Researcher: The target is a bacterial protein containing a DUF4864 domain, and the design is a 66-residue minibinder.

Target sequence: MTCTPLPTTTASTGVKCRSAVALFVALGFTAAPVAMPTDAHAAREAHIEAEQKAASVAHHDLVAIQQVIREQMAAFSADDAQAAFKYATPMVQKRFGNADKFFAMVKTGYAPLYRARMVSFHLAKPDRGNEDAIIQSVIIQGPTGLLVNALYRMVRMDGGEWRIAGCVLRQSEEMAL

Starting binder: MKEEYSFFLNIAEMLGVSEEDIKKLEELAEANKAKEFFSLFQKALKEAGQTVSEFTLRFNYENLLQ

A model of the two together, with the target as the first chain:
């Protein structure tokens, strides 16, 4: 099995990987290879996507959230404590007082995040219906090859940017393979 | 209820904690009984077969205590 390079995410632009066409796209007509009869088929797919959107995270929020996580992990790899610290919420920043204390904690308590080999974004869900607080599941392969599942709590700030409010690590049941 | 409880409740739901334990956790969160909440939460995750970093759980739990 070949490890997938970053980012092989279901949250890529313009596509809902999960069940975007779960309901019987096969019920649609496959009359033409590329130019489908789009009026009826498109209406059905739009309806399905609208229902799934009501139960899921908006795509542009997923892109923003995943970019924040990628940028913080890049800052960890560059040993840039200040750059990494700015992605934490003000509450987390206040708790640590400075970037060097934060980064020291990450290297000891969140070791797989430091110089990770791979990052794969998985399910994201709203925090009990709060679209300004989203939990993003991420599979991370740490520098030793160990796979962990990171559950990030992401919070939208008043200015619209996303920040990291918390992260819990658990053993990944998924193989990188 | 504090936002950190909601985070833990979502983790419990995502990781397959039983509905019975979810309801007990919700009651403890409503009552702001952080110690009892965290104790049941860790037990419920273990019963669901989950191996979670105790350091990271405790670190996030300390946000409930501020």
């Amino acid at each position: 099995m070949t490890c997938t390079p970053l980012p092989t995410t279901t949250a890529s632009t313009g596509v809902k990987c999960r069940s975007a066409v779960a309901l019987f796209v096969a019920l649609g007509f496959t009359a033409a290879p590329v130019a489908m009869p789009t009026d009826a088929h498109a209406a059905r797919e739009a309806h399905i996507e609208a229902e799934q959107k009501a139960a899921s995270v908006a795509h542009h929020d997923l892109v923003a959230i995943q970019q924040v996580i990628r940028e913080q992990m890049a800052a960890f790899s560059a040993d840039d404590a200040q750059a990494a610290f700015k992605y934490a919420t003000p509450m987390v920043q206040k708790r640590f007082g400075n970037a060097d204390k934060f980064f020291a904690m990450v290297k000891t308590g969140y070791a797989p995040l430091y110089r990770a080999r791979m990052v794969s974004f998985h399910l994201a869900k709203p925090d009990r219906g709060n679209e300004d607080a989203i939990i993003q599941s991420v599979i991370i392969q740490g520098p030793t090859g160990l796979l962990v599942n990171a559950l990030y709590r992401m919070v939208r700030m008043d200015g619209g940017e996303w920040r990291i409010a918390g992260c819990v690590l658990r053993q990944s049941e998924e193989m990188a393979l | 209820m504090k936002e950190e409880y909601s985070f833990f409740l979502n983790i419990a739901e995502m990781l397959g904690v039983s509905e019975e334990d979810i309801k007990k956790l919700e009651e403890l969160a409503e009552a702001n009984k952080a110690k009892e909440f965290f104790s049941l939460f860790q037990k419920a995750l273990k019963e669901a077969g989950q191996t979670v970093s105790e350091f990271t759980l405790r670190f996030n739990y300390e946000n409930l205590l501020q």

Where does the binder sit?

Modeller: Its first helix lies over target strands bearing I135, L151 and V168, beside the charged K125, D127 and R128. A binder loop follows the target's strand from L169 to Q171, and the fourth helix reaches the target's R95, F96 and Y110. All structures and binding changes here are computed, reflecting a model's assessment of each variant's interface, and none is measured. Each trial alters the best design so far, called the template, and is compared with it.

Researcher: The first substitution is N60→D, in the binder's fourth helix. The asparagine hydrogen-bonds to the target's Y110 and C167 backbone, and rests on V168. What happens?

Modeller: It is predicted to destabilize the complex severely. D60 loses those contacts and only grazes the target's A165 and G166. Aspartate has a similar shape but cannot donate a hydrogen bond, and its charge is probably costly to bury. N60 stays.

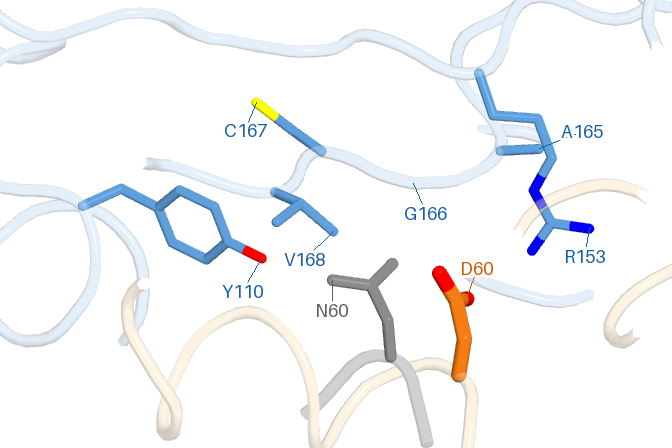
N60→D near the target's Y110, C167 and V168, with the old side chain gray, the new one orange and target residues blue. Dashes in these pictures mark polar contacts in a single prediction; some don't hold up in repeat predictions, and the text doesn't count them.

Researcher: What about I11→E in the first helix, where isoleucine lies against the target's L151 and V168?

Modeller: That variant is much less likely to bind, by the model. It has no reliable placement on the target, so its contacts are uncertain. Presumably a carboxylate is a poor partner for this hydrophobic patch.

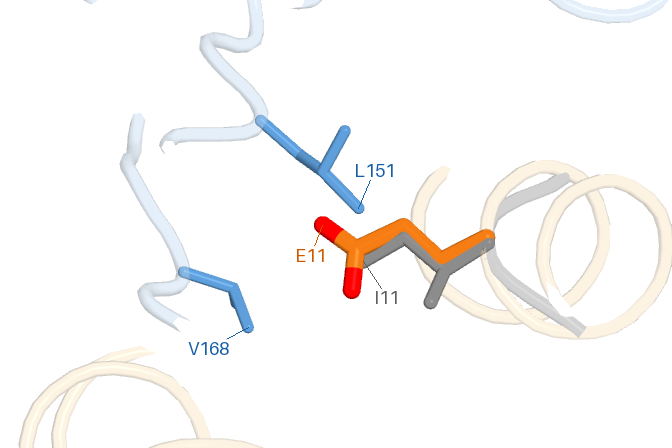
I11→E, overlaid on the earlier design's pose, with the target's L151 and V168.

Researcher: N60→K replaces the asparagine that bonds to the target's Y110 and C167. How does lysine fare?

Modeller: This is expected to hurt badly. K60 instead bonds to the target's A165 backbone and leans on G166, while the binder's N10 loses its bond to K125. Since both charges do poorly, the spot seems to suit a compact, neutral amide.

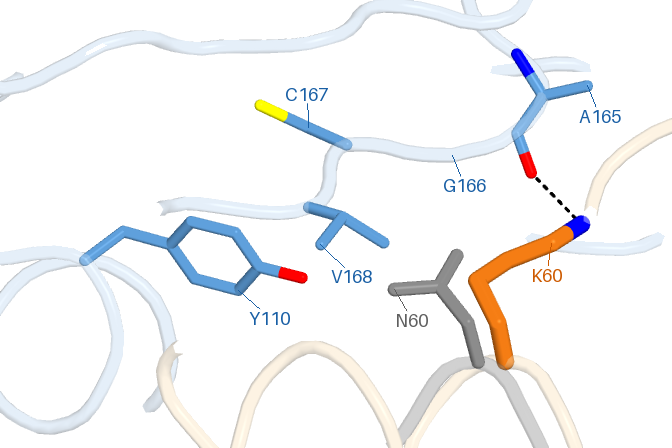
N60→K with the target's Y110 and A165 through V168.

Researcher: In the first helix, N10 hydrogen-bonds to the target's K125 and D127 and touches I135. What does N10→D do?

Modeller: It is predicted to stabilize the complex, and D10 joins the template. The aspartate forms a salt bridge with K125, bonds to the R128 backbone, and sits against D127, R128 and I135. The binder's F7 also gains contact with the target's G166. The nearby positive charges probably outweigh repulsion from D127.

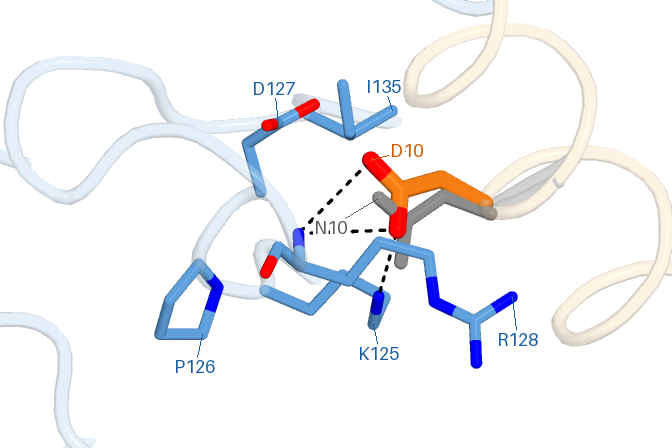
N10→D among the target's K125, D127, R128 and I135.

Researcher: Next is L57→F in the fourth helix. The leucine rests on the target's V168.

Modeller: The result is a far poorer predicted binder, so leucine stays. F57 makes no consistent target contact. The binder's V52 picks up V168, but its L15 leaves L151, and its T51 loses packing and a backbone hydrogen bond with Q171. The ring may be too bulky, displacing the neighboring loop.

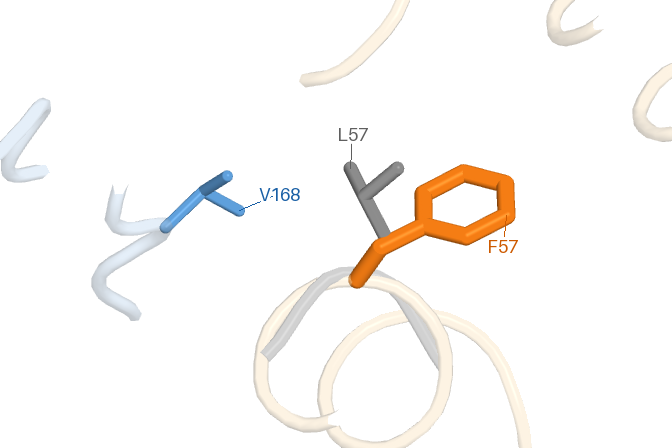
L57→F beside the target's V168.

Researcher: Further along that helix, N63 hydrogen-bonds to the target's R95. How does N63→L compare?

Modeller: It is expected to help, and the template now carries N10→D/N63→L. L63 nestles against the target's V92 and R95. Elsewhere, the binder's F7 reaches Y152 and its Q66 bonds to the M91 backbone, though its F59 loses M105. Covering valine and the hydrocarbon stem of arginine may be worth more than the old hydrogen bond.

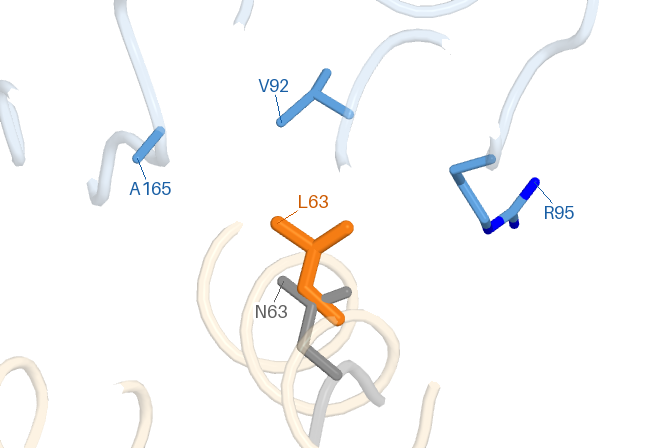
N63→L with the target's V92, R95 and A165.

Researcher: In this template, E4 in the first helix touches the target's M91. What if E4→R reverses its charge?

Modeller: Predicted binding is about the same, so E4 is kept. R4 finds no lasting partner, and the binder's E13 loses its salt bridge to the target's R128. Neither contact appears decisive.

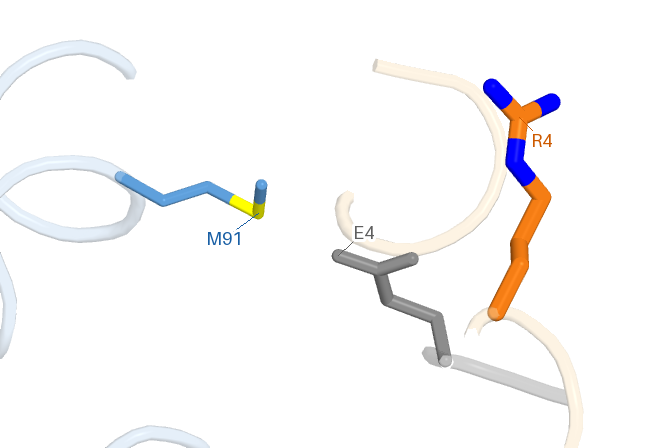
E4→R near the target's M91.

Researcher: Its neighbor E3 now lies against the target's N130 and hydrogen-bonds to it. And E3→S?

Modeller: That is expected to make little difference, leaving the template as it is. The short serine only brushes the target's D127 and R153. The bond to N130 seems dispensable, perhaps because water can replace it near the helix tip.

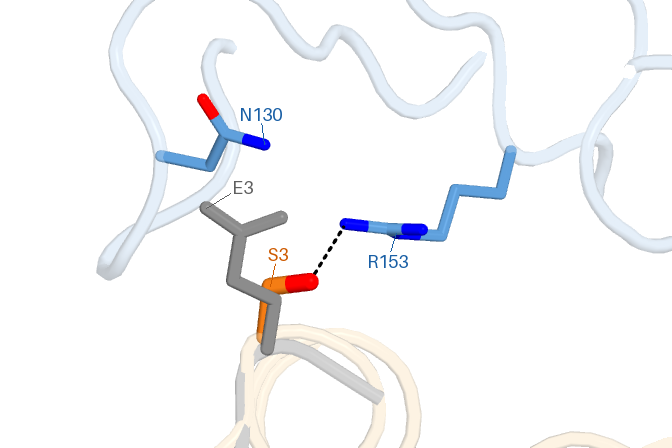
E3→S with the target's N130 and R153.

Researcher: L9, also in the first helix, leans on the target's R128. What comes of L9→F?

Modeller: The variant is about as likely to bind, by the model, and is not adopted. F9 rests on R128 too, while the binder's D10 stops packing against that arginine. A ring apparently offers no net advantage over leucine.

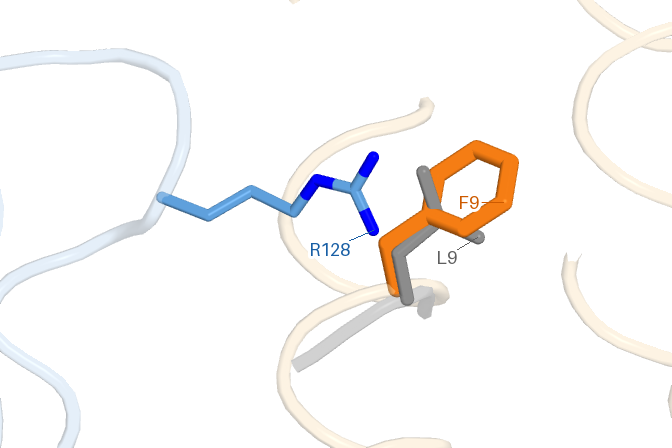
L9→F beside the target's R128.

Researcher: E3→R puts a positive charge in place of the glutamate that bonds to the target's N130. Does that matter?

Modeller: It is predicted to leave the complex about as stable, and E3 remains. R3 still touches N130, and its backbone bonds to the target's R153. A flexible side chain can probably keep its charge clear of that arginine.

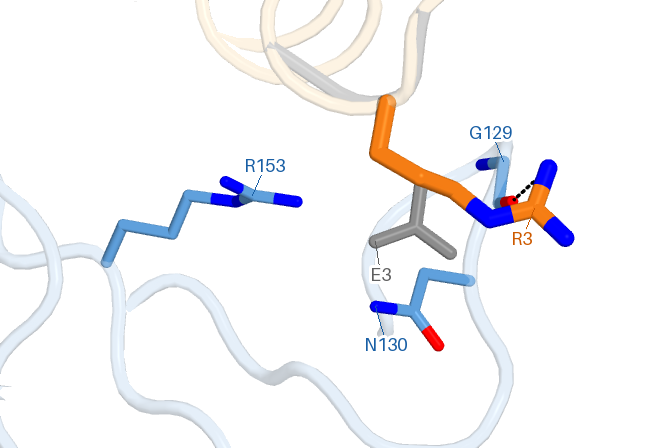
E3→R with the target's G129, N130 and R153.

Researcher: In the binder's loop, T51 packs against the target's Q171, with a backbone-to-backbone hydrogen bond and another through its side chain. What about T51→I?

Modeller: It is a comparable predicted binder, so threonine stays. Isoleucine gives up the hydroxyl's bond but keeps the packing and backbone pairing. This suggests the main chain does the useful work here, and both branched residues support it.

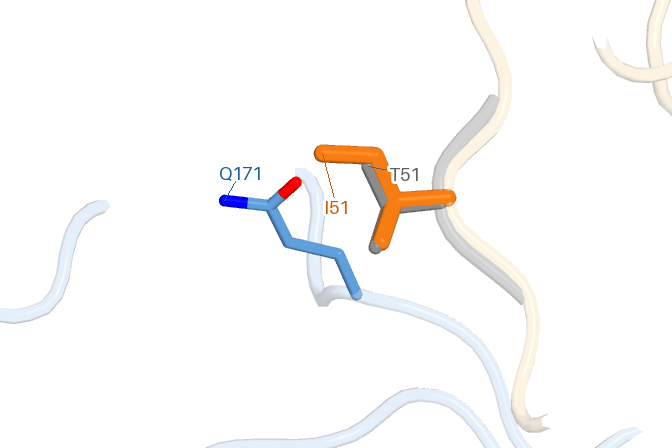
T51→I alongside the target's Q171.

Researcher: F55, in the fourth helix, covers the target's M105 and G109. How does F55→E turn out?

Modeller: It is expected neither to help nor to hurt much, and is not carried forward. E55 keeps only G109, but the binder's F59 regains M105 and its Q66 meets R95. Those contacts may compensate, and the carboxylate can plausibly stay in water.

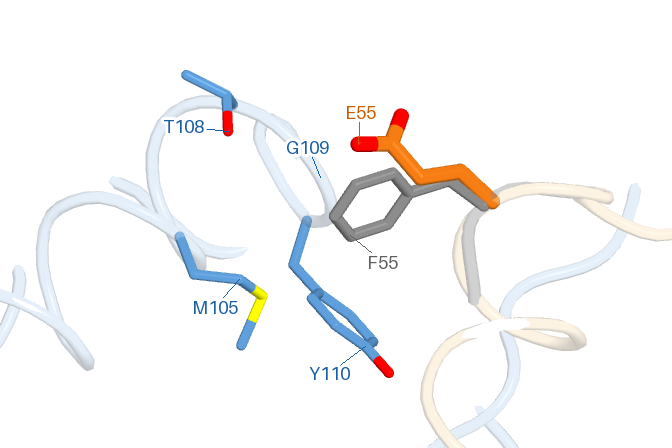
F55→E with the target's M105, G109 and Y110.

Researcher: L63 sits against the target's V92 and R95. What happens with L63→W?

Modeller: The complex is predicted to be strongly destabilized, so L63 stays. W63 touches R95 but not V92. The binder's F59 regains M105, yet its E62 loses a salt bridge with R95, its E4 leaves M91 and its F7 leaves Y152. Tryptophan is probably too large for the space leucine fills, shifting the binder.

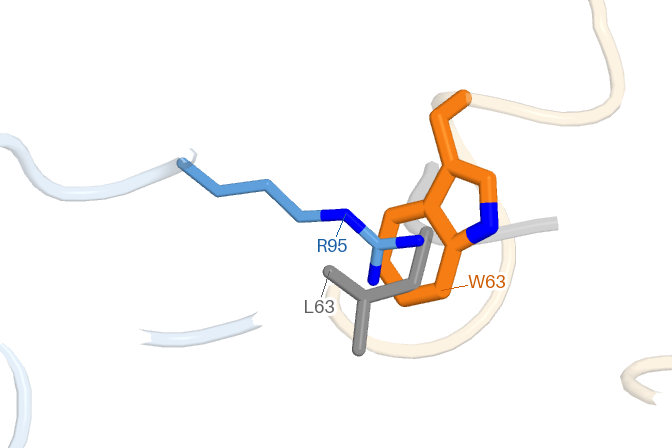
L63→W near the target's R95, with the old binder overlaid on the new pose.

Researcher: L9→M exchanges the leucine on the target's R128 for an unbranched chain. Any effect?

Modeller: Predicted binding hardly moves, and L9 is retained. Methionine also lies on R128, while the binder's E4 loses touch with M91. With leucine, phenylalanine and methionine all comparable, this contact seems undemanding about shape.

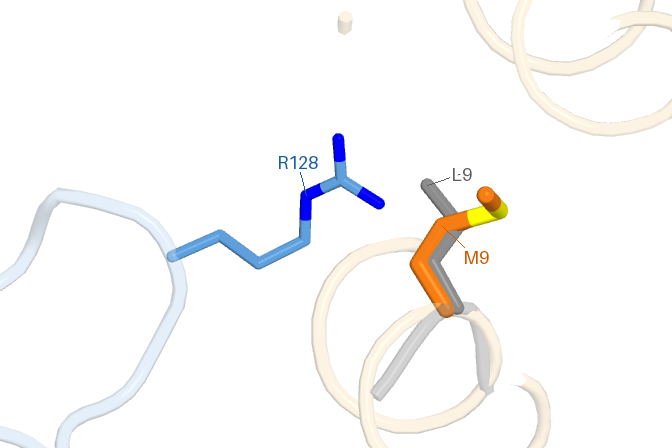
L9→M beside the target's R128.

Researcher: And I11→V, shortening the isoleucine that meets the target's L151 and V168?

Modeller: By the model, binding is about equally likely, so the template keeps isoleucine. V11 holds L151 but loses V168, and the binder's F7 loses Y152. Set against the glutamate result, this suggests that hydrophobic character matters more here than exact size.

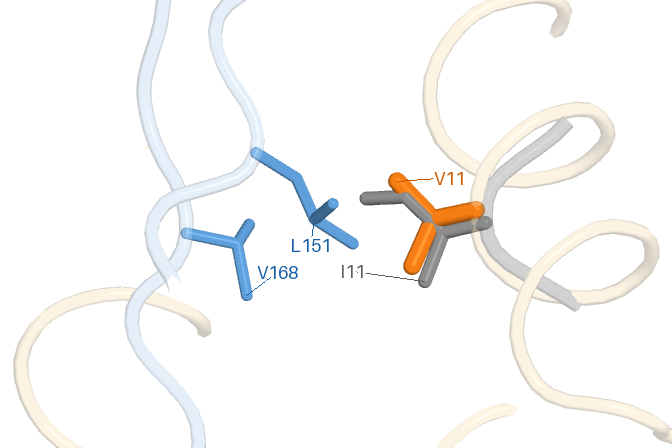
I11→V with the target's L151 and V168.

Researcher: F55→Y adds a hydroxyl to the ring over the target's M105 and G109. What follows?

Modeller: No real change in stability is predicted, and F55 stays. Tyrosine keeps the same partners without adding a hydrogen bond to the target. As glutamate is also tolerated, the position probably lies at a forgiving edge of the interface.

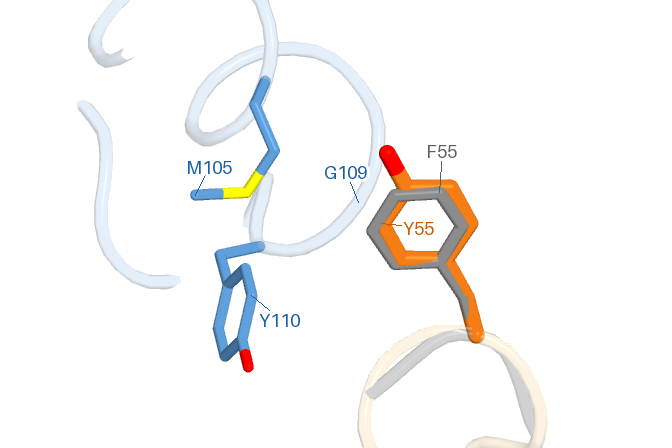
F55→Y with the target's M105, G109 and Y110.

Researcher: F7, in the first helix, contacts the target's I135, Y152, R153, G166 and V168. How about F7→E?

Modeller: This is a much poorer predicted binder, so phenylalanine stays. E7 forms a salt bridge with R153 and a backbone bond to D127, but sits near D127's negative charge and gives up the ring's other partners. The binder's D10 gains a salt bridge to R128, while its L63 leaves R95. The new ion pairs apparently cannot replace the ring's broad hydrophobic packing.

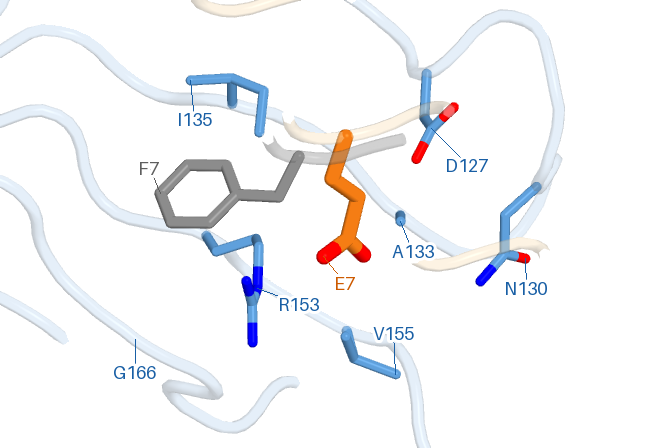
F7→E with target residues including D127, I135, R153 and G166.

Researcher: E3→D shortens the glutamate that bonds to the target's N130. What does that give?

Modeller: It is expected to bind much like the template, and is not kept. D3 retains the N130 contacts and adds a salt bridge and backbone bond to the target's R153. The contacts alone don't explain why this brings no gain, though it fits the position's tolerance of serine and arginine.

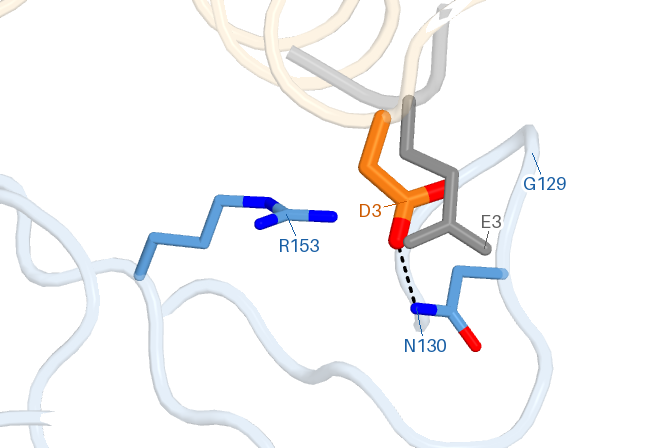
E3→D with the target's G129, N130 and R153.

Researcher: Which design comes out best overall?

Modeller: The one carrying N10→D/N63→L, a far better predicted binder than the start, with a confidently modelled interface.

Final binder: MKEEYSFFLDIAEMLGVSEEDIKKLEELAEANKAKEFFSLFQKALKEAGQTVSEFTLRFNYELLLQ

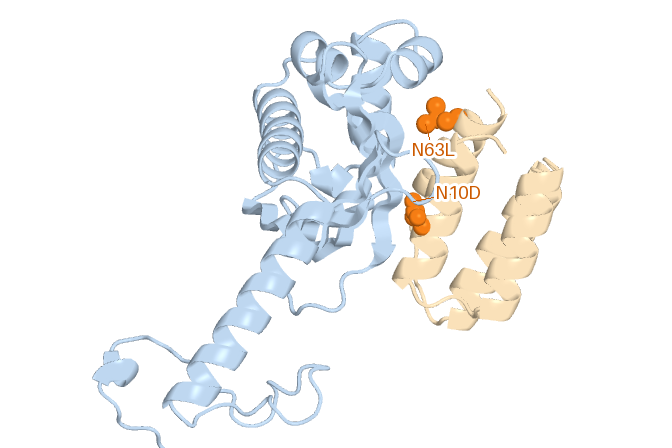
The final complex, with the target pale blue, the binder pale orange and the side chains that differ from the start as orange spheres.

Researcher: So what does this target want from a binder?

Modeller: The predictions favor hydrophobic cover for the target's strands around I135, L151 and V168. On the binder, that means phenylalanine at 7, isoleucine or valine at 11, and leucine at 57. They also favor leucine at 63, against the target's V92 and R95.

Among the binder's polar positions, they favor asparagine at 60, bonding to the target's Y110 and C167 backbone, and aspartate at 10, pairing with K125. Backbone pairing from the binder's loop to the target's L169 and Q171 looks worth preserving. Binder positions 3, 4, 9, 51 and 55 tolerate the substitutions tried, with no predicted gain.

The changes to avoid, by the model, are a negative charge at 7 or 11, either charge at 60, and bulky rings at 57 or 63. A new salt bridge is not expected to repay the loss of central hydrophobic packing.